# Side-chain replacements in a nanobody designed against a BrnT family toxin

The target is a BrnT family toxin from Paracoccaceae, possibly a single domain of the full protein. The site consists mainly of strands and their adjoining loops, with a few helical residues, and mixes aromatic, aliphatic and charged side chains.

Target sequence: MKFEYDPDKSAANREKHGIDFDEAQALWDDPYLIEAPAKVTDEPRFLAVGMIGARHWTAVYTHRSDRVRIISVRRARKQEIDHYEGD

Starting nanobody (VHH) sequence: QVQLVESGGGLVQPGGSLRLSCAASGFTVSRAFMNWYRQVPGQGLEWVTSITRRGLPYYADSVKGRFTVSRDNPKSTVSLQMNSLKPEDTGVYYCMAETTDGGLSLHWGQGTQVTVSS

Here is the predicted structure of the unmutated complex.
């Protein structure tokens, strides 16, 4: 299994942002996915910006051994979309 | 087949320097999110530094200003320059690649030992 997450946070994310963490895994199928830093200390968190269908999403995640832990997912912001598209 | 091989570890005195190298094969290193982790004696695996596909580095607070990560895409290598080493930096250093060709994959090297001791 390549992903892990807190099921309660996944359900809350779907209610708030319209996507749960099972659906969000498709973001890592985007061959143009980009990474960016998240504001963290010694435990790294990263942003992954990419597309699922026609929409851009931003996931906050971290590495746990051989898995990606998904922390939150939201629609990508304008600046993130511009970075993804190369503007 | 993806392979990561770390090298450059060794025994060094406090305040010394080492340069680790991670040789990658079986994937396009310029398109991978590259990471360094370390296994510290008596502790779990600890993140040290990362360098994005675009070459943007991040550092754990404990190594900022002392360590520098870089990539050499023509040679398919990632390097970790470690300066002002402390005994607390002792551990096995692992290179890890996050690749997305054909979906998410995390690939780990075998590790290289770094020992900082007087």
């Amino acid at each position: 299994m390549k992903f892990e997450y807190d099921p309660d946070k996944s359900a809350a994310n779907r209610e708030k942002h319209g996507i749960d963490f099972d659906e969000a895994q498709a973001l890592w199928d985007d061959p143009y996915l980009i990474e960016a830093p998240a504001k963290v200390t010694d435990e790294p968190r990263f942003l992954a910006v990419g597309m699922i269908g026609a929409r851009h999403w931003t996931a906050v995640y971290t590495h746990r051994s051989d898995r990606v832990r998904i922390i939150s997912v939201r629609r990508a912001r304008k600046q993130e979309i511009d970075h993804y598209e190369g503007d | 087949q993806v392979q990561l091989v770390e090298s450059g570890g060794g025994l060094v005195q406090p305040g010394g320097s080492l340069r680790l190298s991670c040789a990658a094969s079986g994937f396009t290193v310029s398109r991978a999110f590259m990471n360094w982790y370390r296994q510290v004696p008596g502790q779990g695996l600890e993140w040290v530094t990362s360098i994005t596909r675009r070459g943007l580095p991040y550092y754990a607070d404990s190594v900022k200003g002392r360590f520098t990560v870089s990539r050499d895409n023509p040679k398919s290598t990632v390097s970790l320059q470690m300066n002002s080493l402390k005994p607390e930096d002792t551990g096995v250093y692992y290179c890890m690649a996050e690749t997305t060709d054909g979906g998410l994959s995390l690939h780990w090297g075998q590790g290289t030992q770094v020992t900082v001791s007087s």

All structures and outcomes here are computed, so real binding may differ. Numbering runs sequentially along each chain and follows no antibody scheme. Every replacement is in the binder, and each variant is made from and compared with the template, the best design so far.

## CDR contacts around target Glu35 and His63

With Thr28Pro in CDR1 and Thr52His in CDR2, predicted affinity is much lower. Binder Thr28 has no stable contact in the template, while Thr52 rests against target Glu35. The variant has no reliable pose. A bulky imidazole may fit poorly there, but proline could also disturb CDR1.

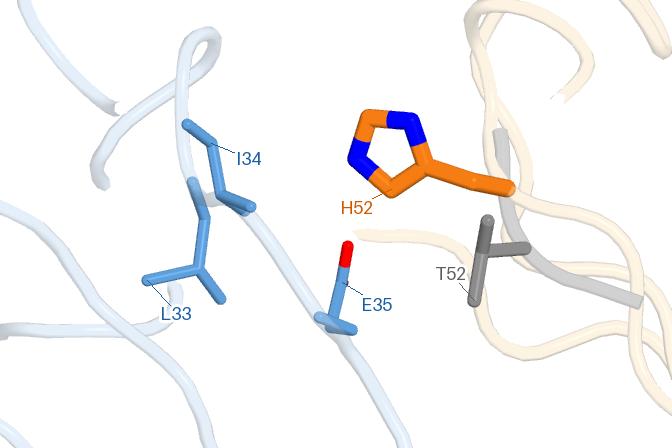
Thr52His beside target Leu33, Ile34 and Glu35, with the old side chain gray, the new one orange and target residues blue. These views use one predicted model apiece and draw its polar contacts as dashes; the discussion ignores those that don't recur across predictions.

The CDR3 pair Glu98Leu and Thr99Ile is predicted to bind far worse. Binder Glu98 hydrogen-bonds to target Tyr61 and His63, despite lying near the like charge of target Glu35, and Thr99 makes no lasting contact. Leucine removes the repulsion but cannot form those bonds, which may be why no dependable pose emerges.

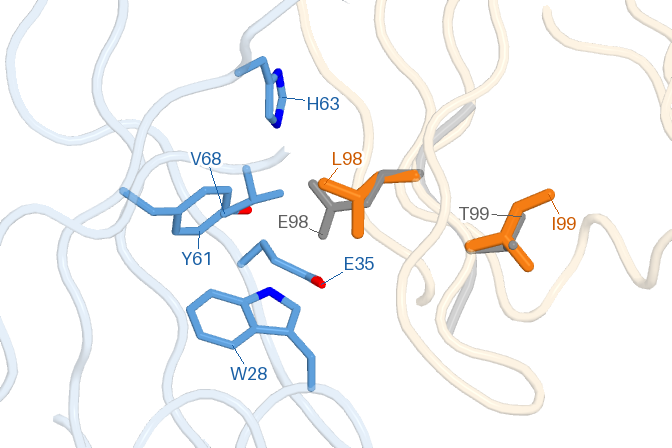
Glu98Leu and Thr99Ile with target Trp28, Glu35, Tyr61, His63 and Val68.

Combining Thr28Pro with Glu98Leu has a negative predicted effect. A pose survives, so neither replacement necessarily abolishes it. Binder Pro28 stays off the target, and Leu98 only grazes target Glu35, Tyr61, His63 and Val68. The lost hydrogen bonds appear to be worth more than the relief of charge repulsion.

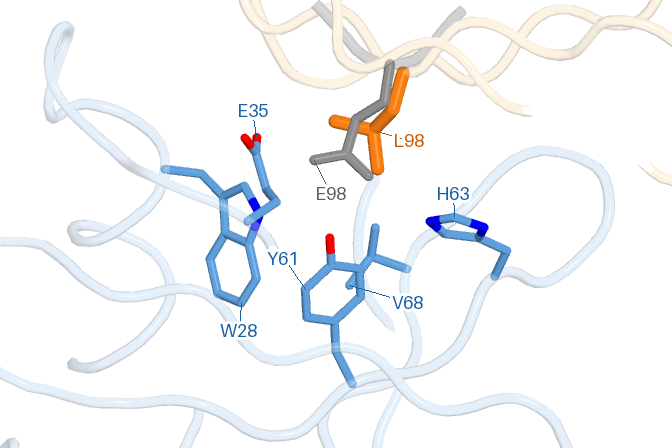
Glu98Leu with target Trp28, Glu35, Tyr61, His63 and Val68.

For Phe33Arg in CDR1 with Leu56Pro in CDR2, the modelled interface deteriorates sharply. The binder's Phe33 ring lies against target Glu35, Phe46 and His63, whereas Leu56 has no stable contact. The variant cannot be placed with confidence. Arginine might pair with the glutamate but is probably a poor substitute for the ring, and proline may strain CDR2.

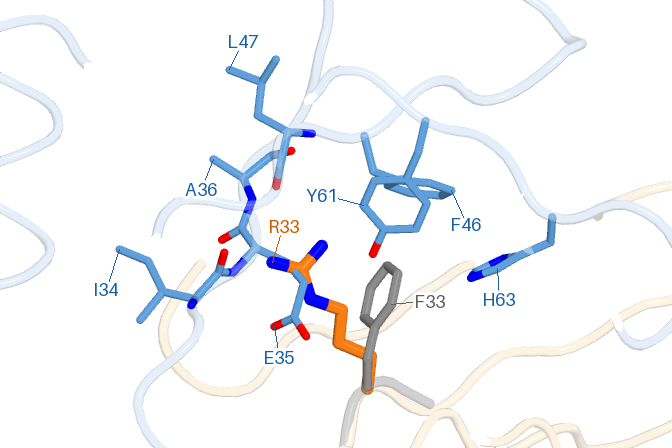
Phe33Arg, overlaid on the template's pose, with target Glu35, Phe46, Tyr61 and His63.

Arg31Thr in CDR1 and Leu106Ile in CDR3 leave predicted affinity about the same. Binder position 31 stays clear of the target. Ile106 keeps leucine's contacts with target Asp66 and Arg67 but no longer reaches target His63, which also loses its hydrogen bond to framework Tyr37 of the binder. These losses carry no evident net cost, and the template is unchanged.

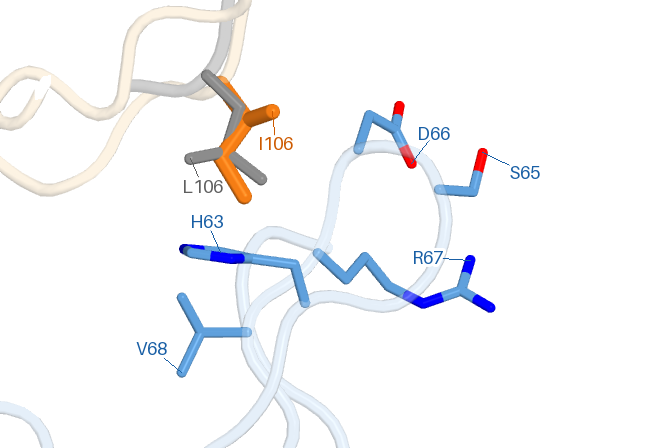
Leu106Ile with target His63, Ser65, Asp66, Arg67 and Val68.

With Ala32Gly and Asn35Val, both in CDR1, predicted affinity is much higher. Neither does much directly: binder position 32 remains out of contact, and Val35, like the asparagine, only brushes target Phe46 and His63. Elsewhere, binder Tyr37 and Trp47 gain packing against target Pro44 and Pro37, respectively. Binder Arg54 gains a hydrogen bond to the backbone of target Tyr32, while binder Trp108 loses packing against target Ser65. A flexible glycine and a nonpolar valine may let the binder settle more closely, though their contributions cannot be separated. This variant becomes the template.

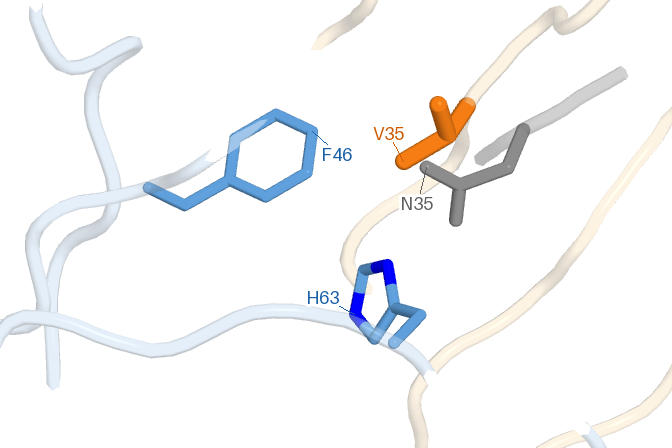
Asn35Val with target Phe46 and His63.

## CDR2 and CDR1 along the target strand from Ile34 to Pro37

The CDR2 pair Thr52His and Leu56Phe is predicted to bind worse. Binder His52 lies against target Ile34, where threonine met target Glu35. Phe56 loses leucine's faint contact with target His83, and binder Phe33 comes away from target His63. Both variants carrying His52 fare poorly in prediction, which suggests limited room at that position.

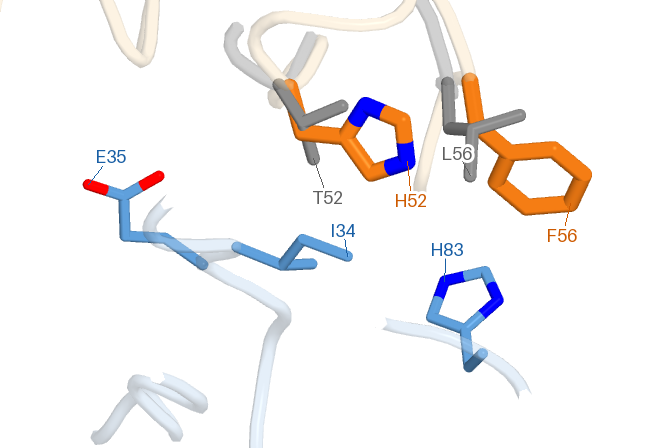
Thr52His and Leu56Phe with target Ile34, Glu35 and His83.

Phe33Ser in CDR1 with Tyr58Ser in CDR2 has a strongly negative predicted effect. The binder gives up both the ring on target Glu35, Phe46 and His63 and the ring covering target Ala36 and Pro37. Small, polar serines are unlikely to fill either space, and no credible pose results.

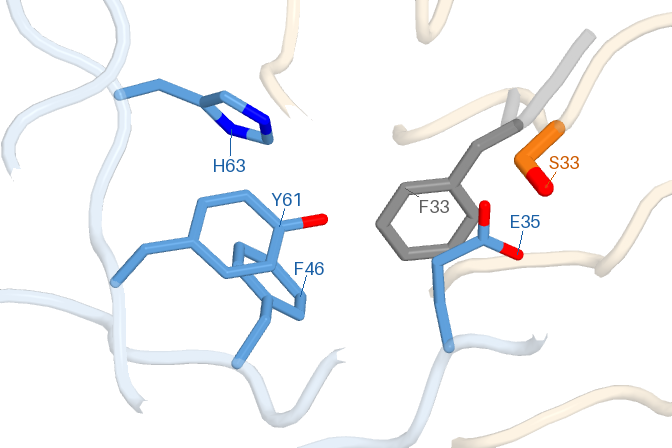
Phe33Ser, overlaid on the template's pose, with target Glu35, Phe46, Tyr61 and His63.

When Leu56Phe is paired with Pro57Leu, also in CDR2, the modelled interface improves. Binder Phe56 now packs against target His83, which leucine hardly reached, while position 57 remains out of contact. Binder Arg53 adds a backbone hydrogen bond to target Glu35, and Arg54 settles against target Tyr32. Phe56 made no such contact alongside His52, so its value seems to depend on its surroundings, and removing the proline may free the loop to position it. Both replacements enter the template.

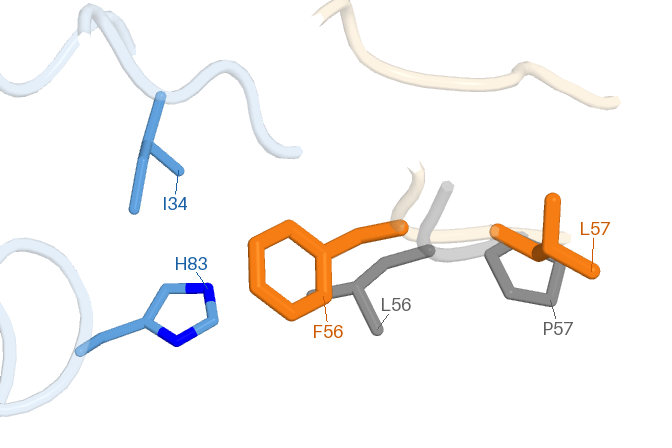
Leu56Phe and Pro57Leu with target Ile34 and His83.

## Packing across the CDRs and framework

Predicted affinity is much lower with Phe56Met in CDR2 and Leu106Phe in CDR3. Both keep their partners: target His83 for binder position 56, and target His63, Asp66, Arg67 and Val68 for position 106. Binder Val35 gains packing against target Phe46, but binder Tyr37 loses it. Binder Glu98 and Thr100 also lose packing against target Tyr61 and Trp28, respectively. The larger ring may displace CDR3, although methionine could share the blame.

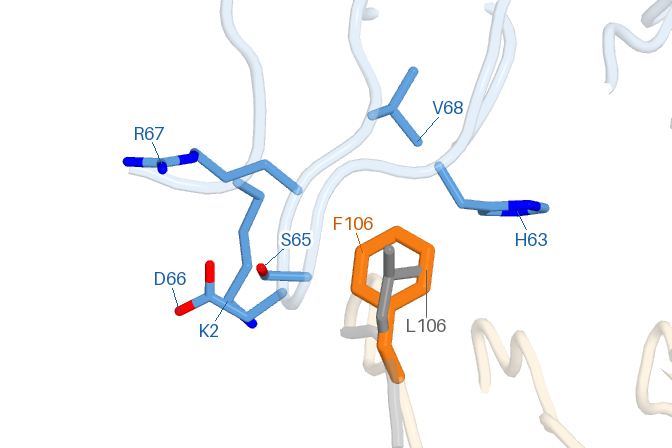
Leu106Phe with target Lys2, His63, Asp66, Arg67 and Val68.

The variant with Val35Ala in CDR1 and Tyr58Phe in CDR2 is predicted to bind far worse. Binder Ala35 loses valine's light touch on target Phe46 and His63, while Phe58 still covers target Ala36 and Pro37. Packing disappears between binder Tyr37 and target Phe46, and between binder Phe56 and target His83, as does the template's hydrogen bond from binder Glu98 to target Trp28. Valine's bulk and tyrosine's hydroxyl may each help to seat their neighbours.

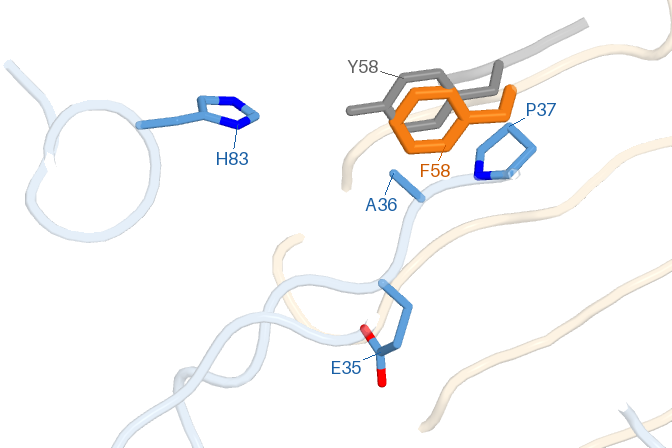
Tyr58Phe with target Glu35, Ala36, Pro37 and His83.

Under Phe33Met in CDR1 and Glu98Ile in CDR3, the modelled interface deteriorates severely. Methionine lacks the flat face that binder Phe33 presents to the target, and isoleucine cannot reproduce the hydrogen bonds to target Trp28, Tyr61 and His63. Either loss could account for the absence of a reliable pose.

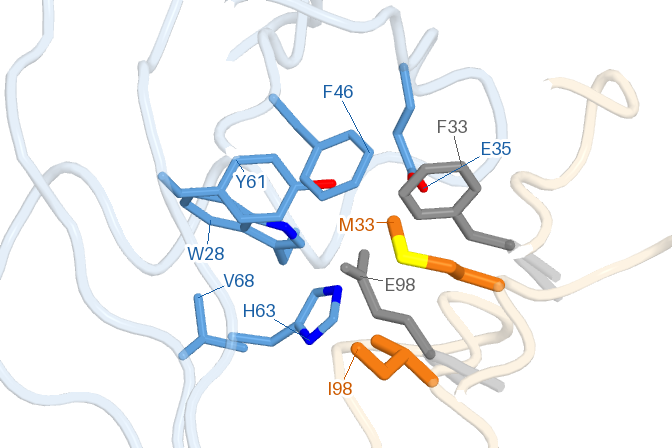
Glu98Ile and Phe33Met with target Trp28, Glu35, Phe46, Tyr61 and His63.

For Phe33Tyr in CDR1 with Arg54Glu in CDR2, the predicted effect is strongly negative. Template Arg54 hydrogen-bonds to the backbone of target Tyr32 and Tyr84 and lies along target Tyr32 and Ile34. Glutamate is shorter and cannot donate to backbone carbonyls, while the hydroxyl added at binder position 33 may crowd its site. No convincing pose is available to distinguish these explanations.

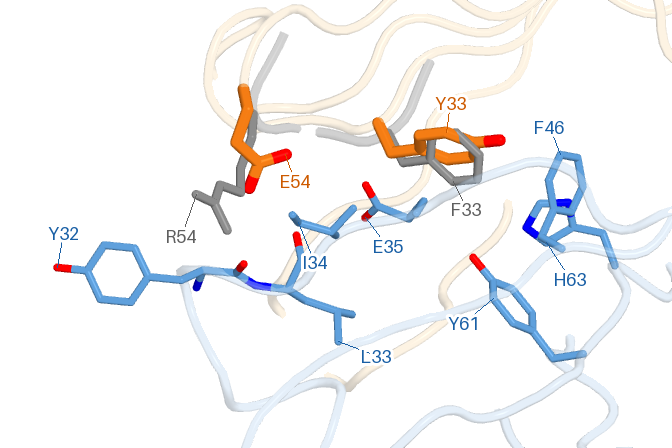
Phe33Tyr and Arg54Glu, overlaid on the template's pose, with target Tyr32, Ile34, Glu35, Phe46 and His63.

Thr52Ser in CDR2 with Met96Leu in CDR3 gives higher predicted affinity. Binder Ser52 has only a glancing contact with target Glu35, and Leu96 keeps methionine's place against target His63. Binder Val35 and Phe56 gain packing against target Phe46 and Ile34, respectively, and binder Arg53 bonds to the backbone of target Asp30. Binder Leu104 comes away from target Trp28. The more compact side chains may allow a closer fit, in keeping with the His52 results, though neither is tested alone. The pair is carried into the template.

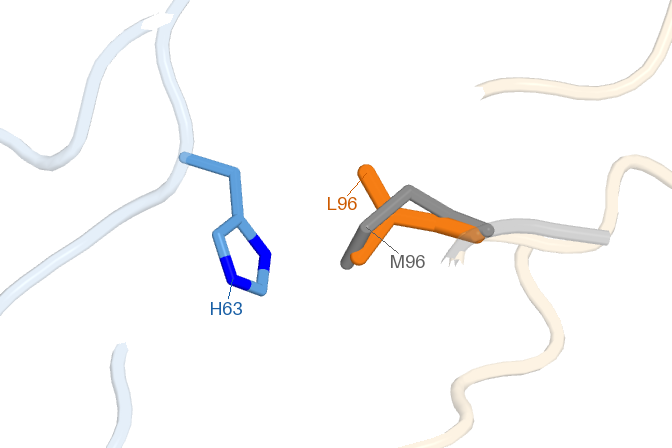
Met96Leu with target His63.

## CDR3 around target Trp28 and Val68

With Glu98Ser and Thr100Ser, the nanobody is predicted to bind much worse. Serine at binder position 98 is polar but probably too short to reach target Trp28, Tyr61 and His63. At position 100, it lacks the methyl group of the threonine that rests on target Trp28. The pose becomes uncertain.

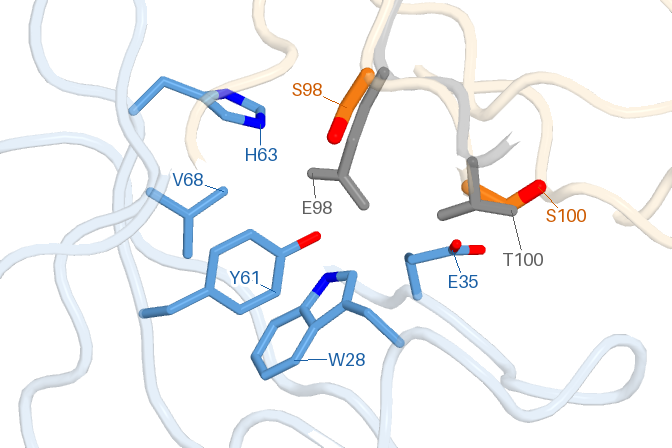
Glu98Ser and Thr100Ser, overlaid on the template's pose, with target Trp28, Glu35, Tyr61 and His63.

Glu98Leu with Leu104Glu yields far lower predicted affinity. Besides removing the hydrogen-bonding carboxylate at binder position 98, the pair places a charge where Leu104 packs against target Lys2, Phe3 and Val68. No trustworthy pose remains, suggesting that any attraction to the lysine fails to make up for the lost contacts.

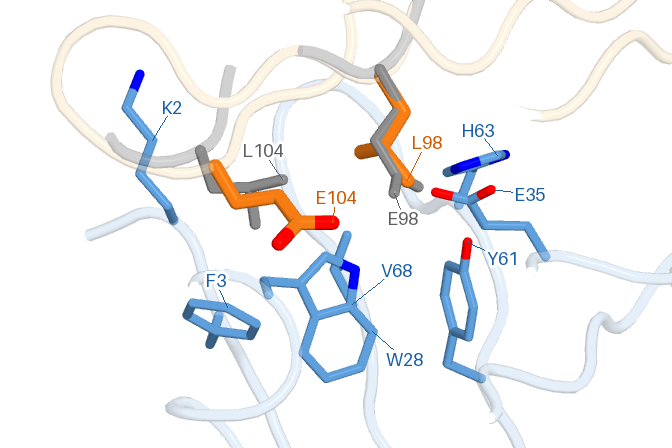
Glu98Leu and Leu104Glu, overlaid on the template's pose, with target Lys2, Phe3, Trp28, Tyr61, His63 and Val68.

## The resulting interface

The best design carries Ala32Gly, Asn35Val, Thr52Ser, Leu56Phe, Pro57Leu and Met96Leu. Its interface is modelled with confidence, and its predicted affinity is much higher than that of the starting nanobody.

Final sequence: QVQLVESGGGLVQPGGSLRLSCAASGFTVSRGFMVWYRQVPGQGLEWVTSISRRGFLYYADSVKGRFTVSRDNPKSTVSLQMNSLKPEDTGVYYCLAETTDGGLSLHWGQGTQVTVSS

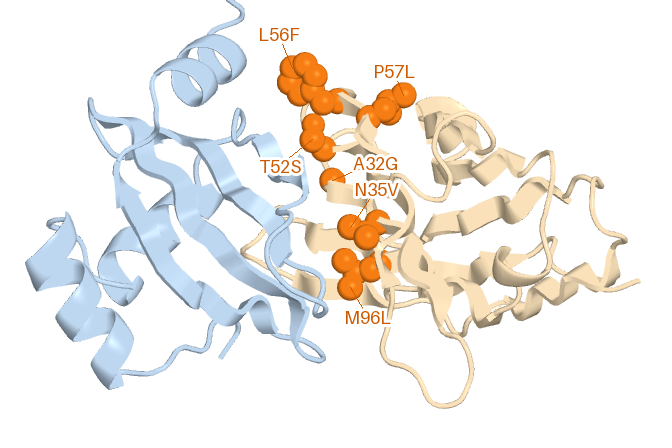
The final complex, with the target pale blue, the binder pale orange and side chains that differ from the start as orange spheres.

Because replacements come in pairs, single-position preferences are inferences. The predictions favor a nonpolar core on target Phe46 and His63, built from binder Phe33, Val35 and Leu96 and supported by framework Tyr37 and Trp47. Beside it they favor binder Glu98, long and polar enough to bond to target Trp28, Tyr61 and His63 despite the nearby target Glu35. Elsewhere in CDR3, they favor Thr100 and aliphatic side chains at positions 104 and 106.

In CDR2, the predictions favor a small residue at position 52, Arg53 for its salt bridge to target Glu35, and Arg54 for its bonds to the target backbone. Binder Phe56 and Tyr58 supply rings against target Ile34, Ala36, Pro37 and His83. Gly32 and Leu57 accompany predicted gains without touching the target. The changes to avoid, on these predictions, are replacing binder Phe33 or Glu98, adding bulk at 52 or 106, trimming Val35 or Tyr58, and introducing negative charge at 54 or 104.